The target is a bacterial acyl carrier protein.

Target sequence: MDEPLFAAIRRIAADVFGVPVDQITPASSHDSIENWDSIHHLNLVLSLEHAFSVQFEPEQIQQMLSIDLVVRQVREAMARRDAGTSR

Starting nanobody, numbered sequentially along the chain: EVQLQASGGGLVQAGGSLRLSCAASGRTRMITYMAWFRQAPGKEREFVTAIFLPTGSTSYTDSVKGRFTISRDNAKNTVYLEMNSLKPEDTAVYYCATSRSFDPSKSPTEEEYDYWGQGTQVTVSS

Predicted starting complex, target first:
Amino acid sequence: MDEPLFAAIRRIAADVFGVPVDQITPASSHDSIENWDSIHHLNLVLSLEHAFSVQFEPEQIQQMLSIDLVVRQVREAMARRDAGTSR
Amino acid sequence: EVQLQASGGGLVQAGGSLRLSCAASGRTRMITYMAWFRQAPGKEREFVTAIFLPTGSTSYTDSVKGRFTISRDNAKNTVYLEMNSLKPEDTAVYYCATSRSFDPSKSPTEEEYDYWGQGTQVTVSS
Repeated sequence: MDEPLFAAIRRIAADVFGVPVDQITPASSHDSIENWDSIHHLNLVLSLEHAFSVQFEPEQIQQMLSIDLVVRQVREAMARRDAGTSR
Repeated sequence: EVQLQASGGGLVQAGGSLRLSCAASGRTRMITYMAWFRQAPGKEREFVTAIFLPTGSTSYTDSVKGRFTISRDNAKNTVYLEMNSLKPEDTAVYYCATSRSFDPSKSPTEEEYDYWGQGTQVTVSS
């Protein structure tokens, strides 16, 4: 787990869900964060796209079931972004 | 893991109104679309309307536009279909369905709906 990437995502998620940053762990999920529903999930996705200058495919969005999975999808999207901007 | 209970169907005269309800239970947090489909006797099931829950954006098939309204109550696990100015061609079994598609630009195709209710009969007499 990339510590700086996780820390940035954790802060974004805490802001979106309206919870203290300490409450966000890699295991945090739709089941453990009360207001992590589809509406807040969209807000999280849009915030991540803005923060990391990436675009997620619908299937990537659907796989963001927990914070550690969010981190994986952000890392994959950044890799795809970097591959697309460099030859 | 999601159960859908559709209700509110019945027999009405042409020009009448009905309100259908669809309640979802179980693992509902990541439902992104709720929709109504209908199937008339001898016909294929067809899309009627859907709501994209994250934004509240709605879509309607042309034949019901202006007459039907989909809405969601505060519980967010129930959708309604307000059907006004009913016509005999609206006669069908109405099914509610849910999807987890996260594509707001295109309503899910019938195959992309994960869970389906048992349906409720709407009969419109002339």

All structures and binding outcomes here are predictions from modelled interfaces, not measurements.

## Trial 1: P54R

The predicted affinity of the P54R variant comes out behind that of the starting design, our first reference. In CDR2, P54 rests against target S38 and L42, whereas the arginine variant cannot be placed reliably. A long, charged side chain probably suits this spot less well than a compact ring.

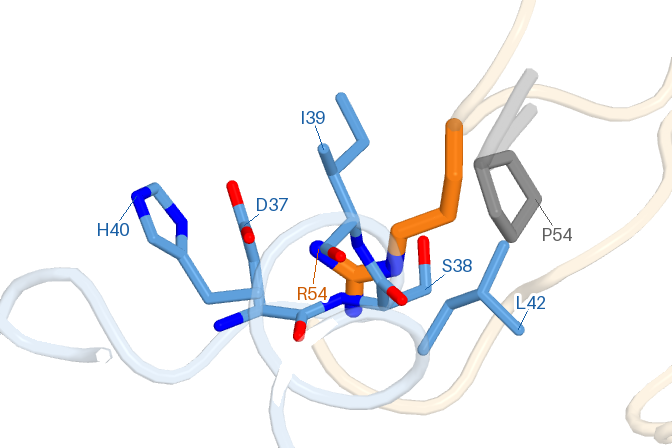
P54R overlaid on the reference pose near target S38, I39 and L42, with the old side chain gray, the new one orange and target residues blue. In every panel, a dashed line is a polar contact in that particular model; the text goes by what most predictions agree on, which may be fewer bonds.

## Trial 2: R29K/F102W

The computed verdict on R29K/F102W is greatly improved binding, so it becomes the reference. In CDR1, lysine keeps arginine's hydrogen bonds to the backbone of target H30 and E34, along with the backbone-to-backbone bond to S38. It adds a bond to the I33 backbone and contact with D37.

In CDR3, F102 touches target H41, L42 and I61, and the larger tryptophan extends that footprint to S38, P58 and Q62. Binder M30 loses contact with target H41. Lysine's compact charged tip and tryptophan's broad ring are both plausible contributors, but the trial doesn't separate them.

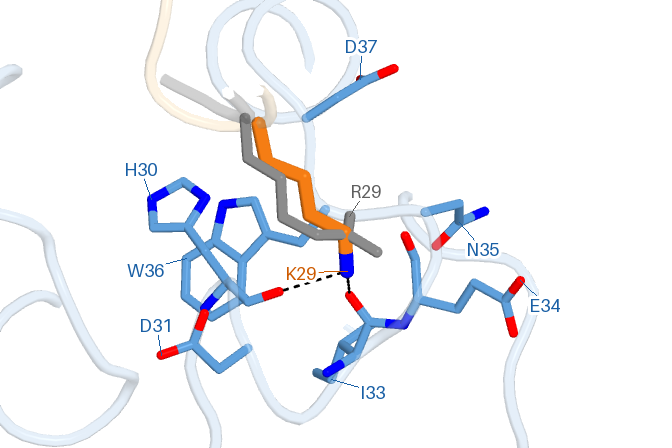
R29K beside target H30, I33, E34 and D37.

## Trial 3: L53I

The L53I variant is predicted to bind more avidly than the reference, and it is carried forward. Both side chains only graze target S38 and I39 from CDR2, so the contacts don't explain the gain.

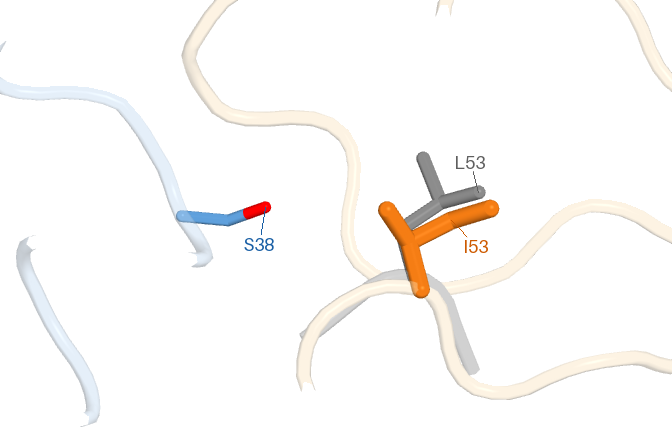
L53I beside target S38.

## Trial 4: P54L/R100Y

Applied to this binder, P54L/R100Y is predicted to be strongly detrimental. Leucine keeps proline's contact with target S38 but trades L42 for I39. Binder I31 loses its backbone hydrogen bond to S38, while binder M30 picks up target D37 and H41. In CDR3, tyrosine skims target Q62 just as arginine does. The rearrangement around S38 points toward position 54, though neither mutation is isolated.

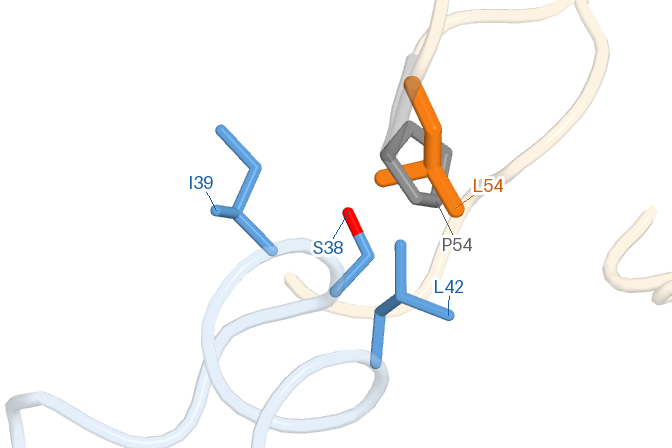
P54L beside target S38, I39 and L42.

## Trial 5: K29W

Set against the reference, the modelled affinity of K29W comes out behind. Tryptophan contacts target H30 and L65 and hydrogen-bonds to D31, but gives up lysine's bonds to the H30, I33, E34 and S38 backbone. Binder M30 also loses target H30. A ring presumably cannot replace an ammonium group that donates to several carbonyls at once.

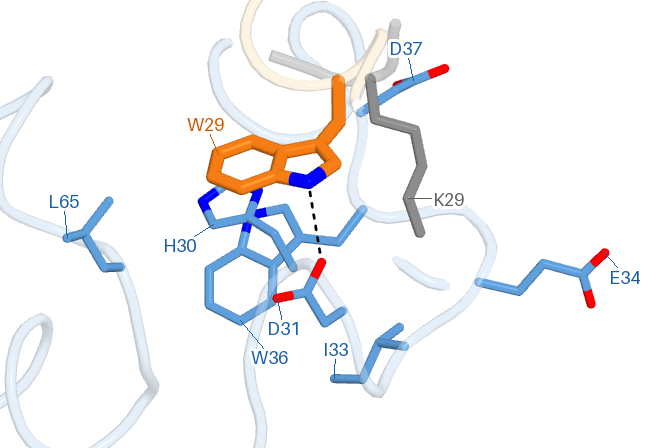
K29W among target H30, D31, I33, E34 and L65.

## Trial 6: R100G

The predicted verdict on R100G is essentially unchanged binding, and the reference stays. Arginine and glycine both only brush target Q62, which suggests the arginine side chain contributes little.

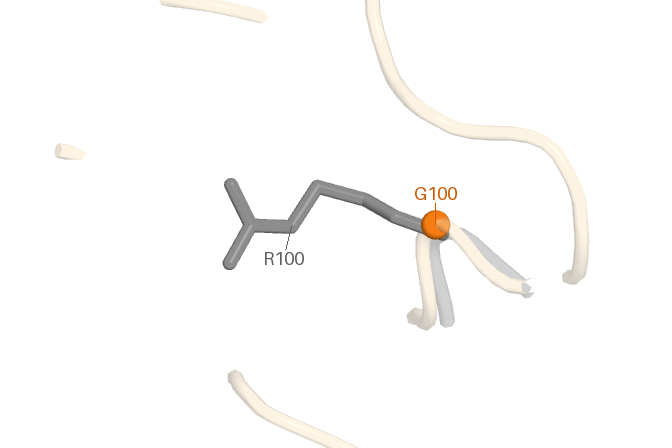
R100G, with no target residue close enough to draw.

## Trial 7: R100N/K106E

The R100N/K106E variant is expected to bind more avidly than the reference and takes its place. The light touch at position 100 becomes a backbone hydrogen bond to target Q62. Binder W102 gains one to Q62 too, while losing target P58. Position 106, also in CDR3, makes no lasting contact as either residue.

CDR3 may be settling differently against Q62. Shedding positive charge is not an obvious advantage against an acidic protein, and either mutation could be responsible.

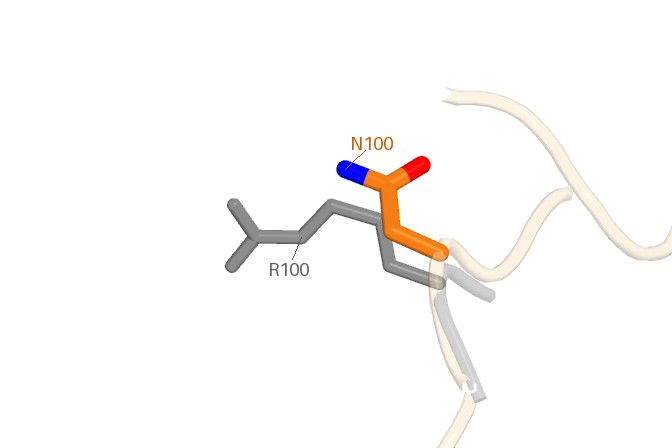
R100N, with no target residue close enough to draw.

## Trial 8: R27S/T32D

In this binder, R27S/T32D is predicted to be very harmful. The reference has R27 in a salt bridge with target D31 and T32 just reaching target S38, both from CDR1. The variant yields no trustworthy pose. Losing the bridge and bringing a carboxylate toward an acidic surface could each hurt.

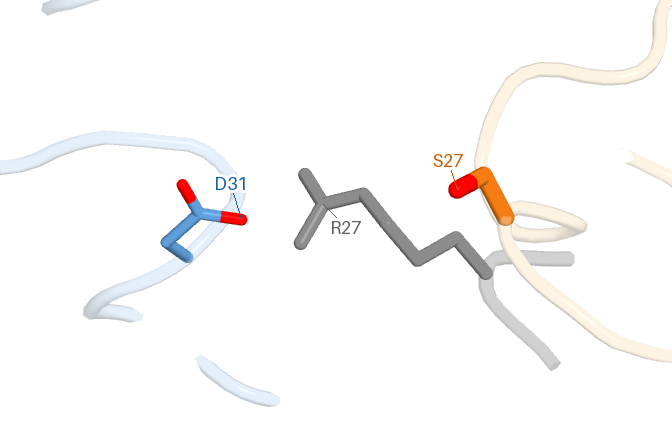
R27S beside target D31.

## Trial 9: R27Y

The computed affinity of R27Y falls far behind the reference. Tyrosine cannot form the salt bridge to target D31 and finds no stable contact instead. Binder N100 and W102 also lose their bonds to target Q62. This single mutation suggests that the charge pair helps seat the whole binder.

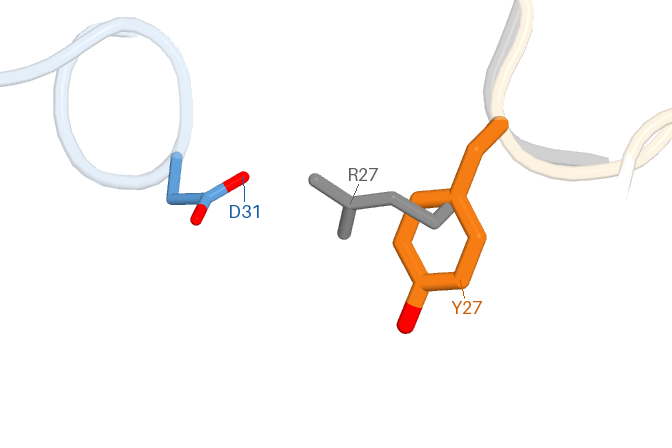
R27Y beside target D31.

## Trial 10: K29T/N100G

The modelled verdict on K29T/N100G is sharply reduced binding. Threonine contacts target W36 and D37 and keeps the backbone bond to S38, but looks too short for lysine's bonds to H30, I33 and E34. With G100, the bonds from binder positions 100 and 102 to target Q62 both disappear. Glycine was harmless in place of arginine, but that reference lacked these bonds, so both mutations may cost something here.

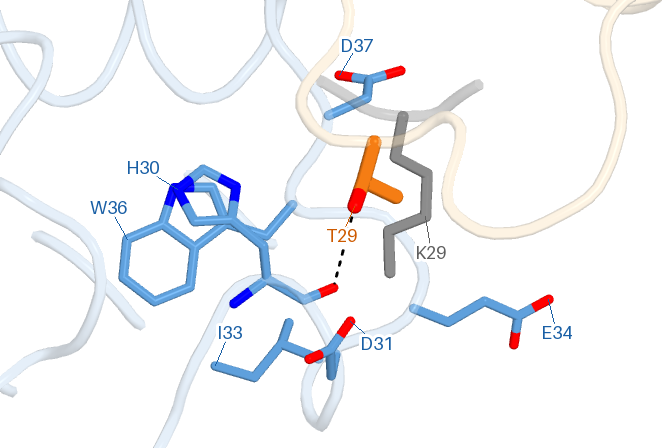
K29T beside target H30, I33, E34, W36 and D37.

## Trial 11: K29N/W102S

The K29N/W102S variant is predicted to bind far less avidly than the reference. No dependable pose emerges. Asparagine lacks lysine's reach and charge for the target's H30–E34 loop, and serine offers little to cover target H41, L42 and I61. Either loss might suffice.

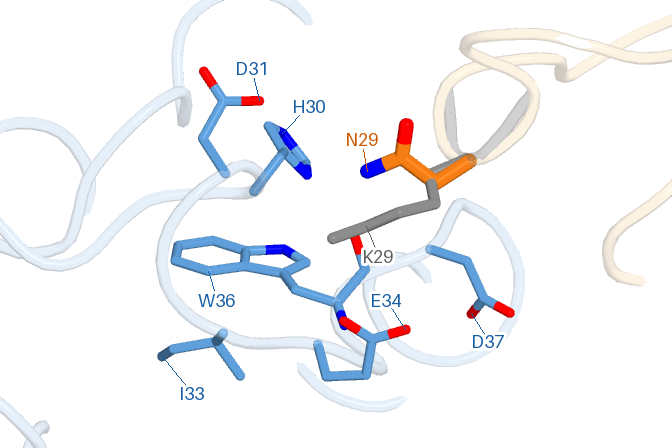
K29N overlaid on the reference pose near target H30, I33, E34 and D37.

## Trial 12: R27W/D103E

Applied here, R27W/D103E is predicted to be highly detrimental, and the binder adopts a different pose. The salt bridge to target D31 is gone, as is the faint contact of CDR3's D103 with target P58. Neither new residue engages the target consistently. R27Y makes the lost bridge the likelier cause, without clearing D103E.

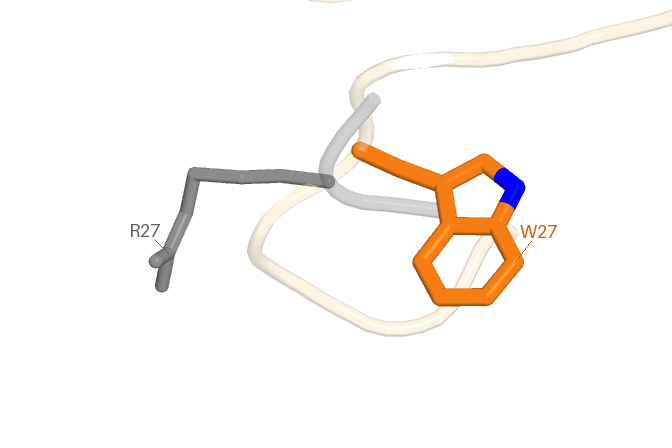
R27W, with the old binder overlaid on the new pose and no target residue close enough to draw.

## Trial 13: P54Y

The predicted affinity of P54Y comes out far behind the reference. Proline's fit against target S38 and L42 gives way to a complex that cannot be modelled with confidence. Tyrosine may be too bulky, or CDR2 may need proline's rigidity.

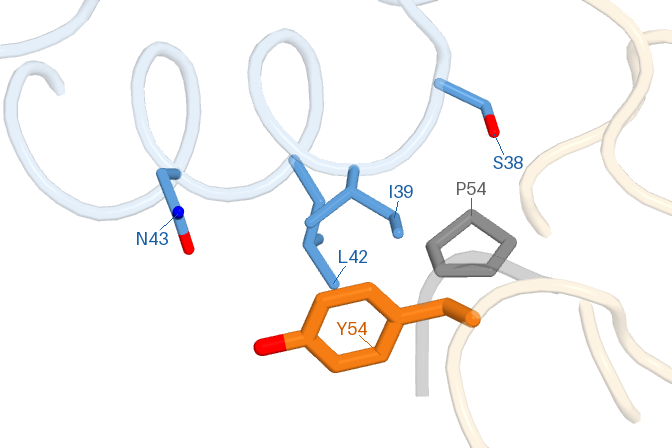
P54Y beside target S38, I39, L42 and N43.

## Trial 14: M30S/W102T

The computed verdict on M30S/W102T is much weaker binding, with no reliable pose. In the reference, binder M30 lies against target H30, and W102 spans target S38, H41, L42, I61 and Q62. Small polar replacements probably bury too little surface, though the blame can't be apportioned.

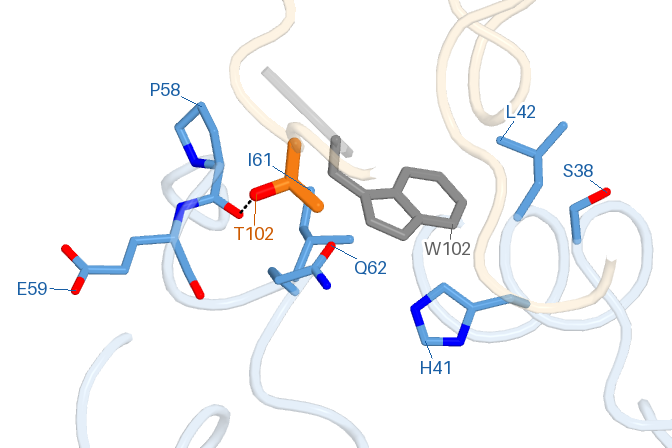
W102T beside target S38, H41, L42, I61 and Q62.

## Trial 15: P54S

The P54S variant is expected to bind much less avidly than the reference. Serine still touches target L42 and swaps proline's packing against S38 for a hydrogen bond to its backbone, so a new bond is no guarantee of a gain. Since small and large replacements both lose ground, bulk alone is an unlikely explanation. Proline's shape and backbone constraint fit the results better.

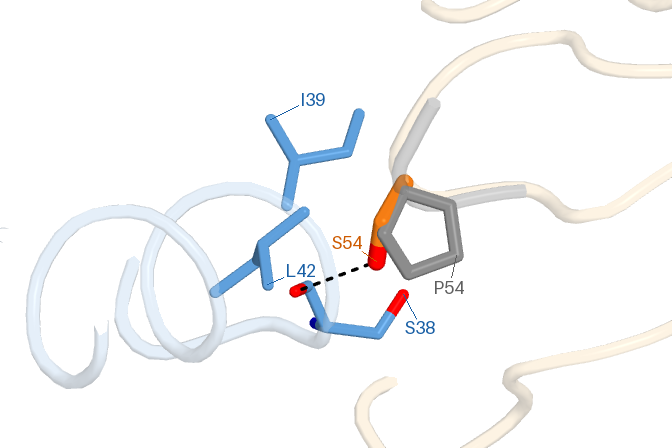
P54S beside target S38, I39 and L42.

## Trial 16: T32M/T55M

For this binder, T32M/T55M is predicted to be strongly unfavorable. Both threonines sit at the fringe of the interface. M32 now presses against target S38 and H41, and M55 in CDR2 against L42. Binder M30 regains target H41, but W102 loses S38. The added bulk may crowd a surface that tryptophan already serves well.

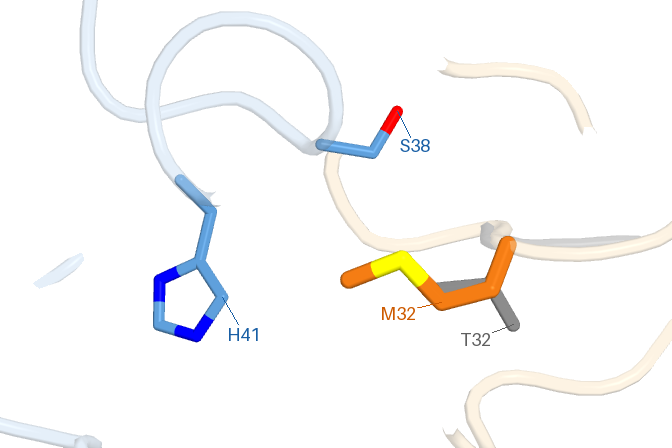
T32M beside target S38 and H41.

## Trial 17: T55L/W102V

The modelled affinity of T55L/W102V lands far behind the reference, and its placement is uncertain. T55 has only glancing contact with target L42, while W102 covers the patch around H41, L42 and I61. Valine is hydrophobic but probably too small for that job, although leucine at 55 could also interfere.

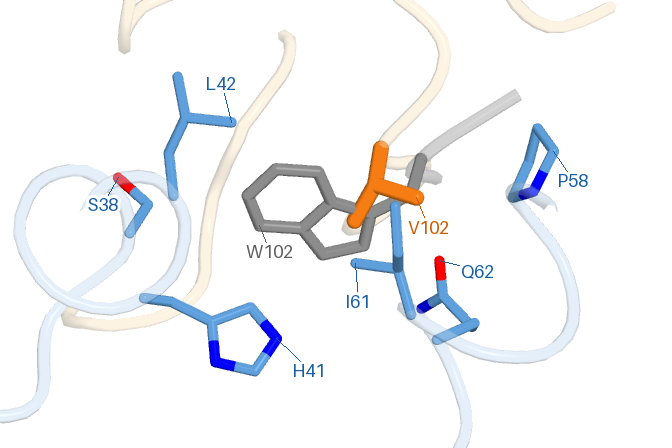
W102V beside target S38, H41, L42, I61 and Q62.

## The overall best design

The best design comes from trial 7 and carries R29K/L53I/R100N/F102W/K106E. It is predicted to bind far better than the start, with a confidently modelled interface.

Final sequence: EVQLQASGGGLVQAGGSLRLSCAASGRTKMITYMAWFRQAPGKEREFVTAIFIPTGSTSYTDSVKGRFTISRDNAKNTVYLEMNSLKPEDTAVYYCATSNSWDPSESPTEEEYDYWGQGTQVTVSS

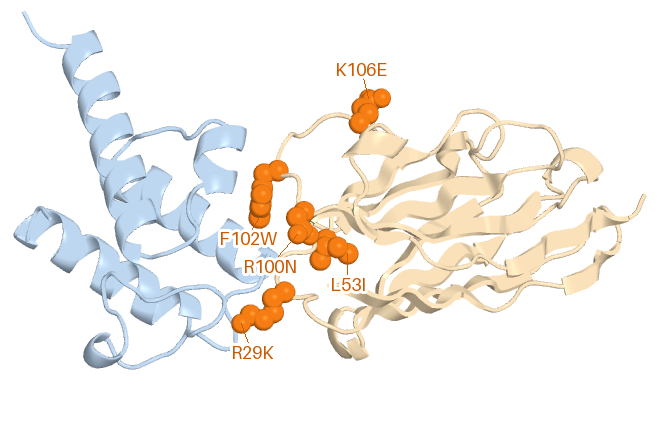
The final complex, with the target pale blue, the binder pale orange and side chains that differ from the start as orange spheres.

## What this target wants

At the target's acidic loop, the predictions favor long, positively charged side chains. Binder R27 pairs with D31, and K29 donates hydrogen bonds to the backbone of H30, I33 and E34. Next door, binder M30 leans on target H30, and the backbone at binder positions 29 and 31 bonds to target S38.

On the target's helices, they favor a large aromatic at binder position 102, with tryptophan covering S38, H41, L42, I61 and Q62. They also favor proline at 54 against S38 and L42, and isoleucine at 53, which meets I39 in the final model. Binder N100 and W102 make backbone bonds to target Q62, and P104 rests on target P58.

The predictions argue against uncharged residues at 27 or 29 and against replacing P54. Small residues at 102 and bulkier ones at 32 or 55 also look unfavorable, though those appear only in paired mutations.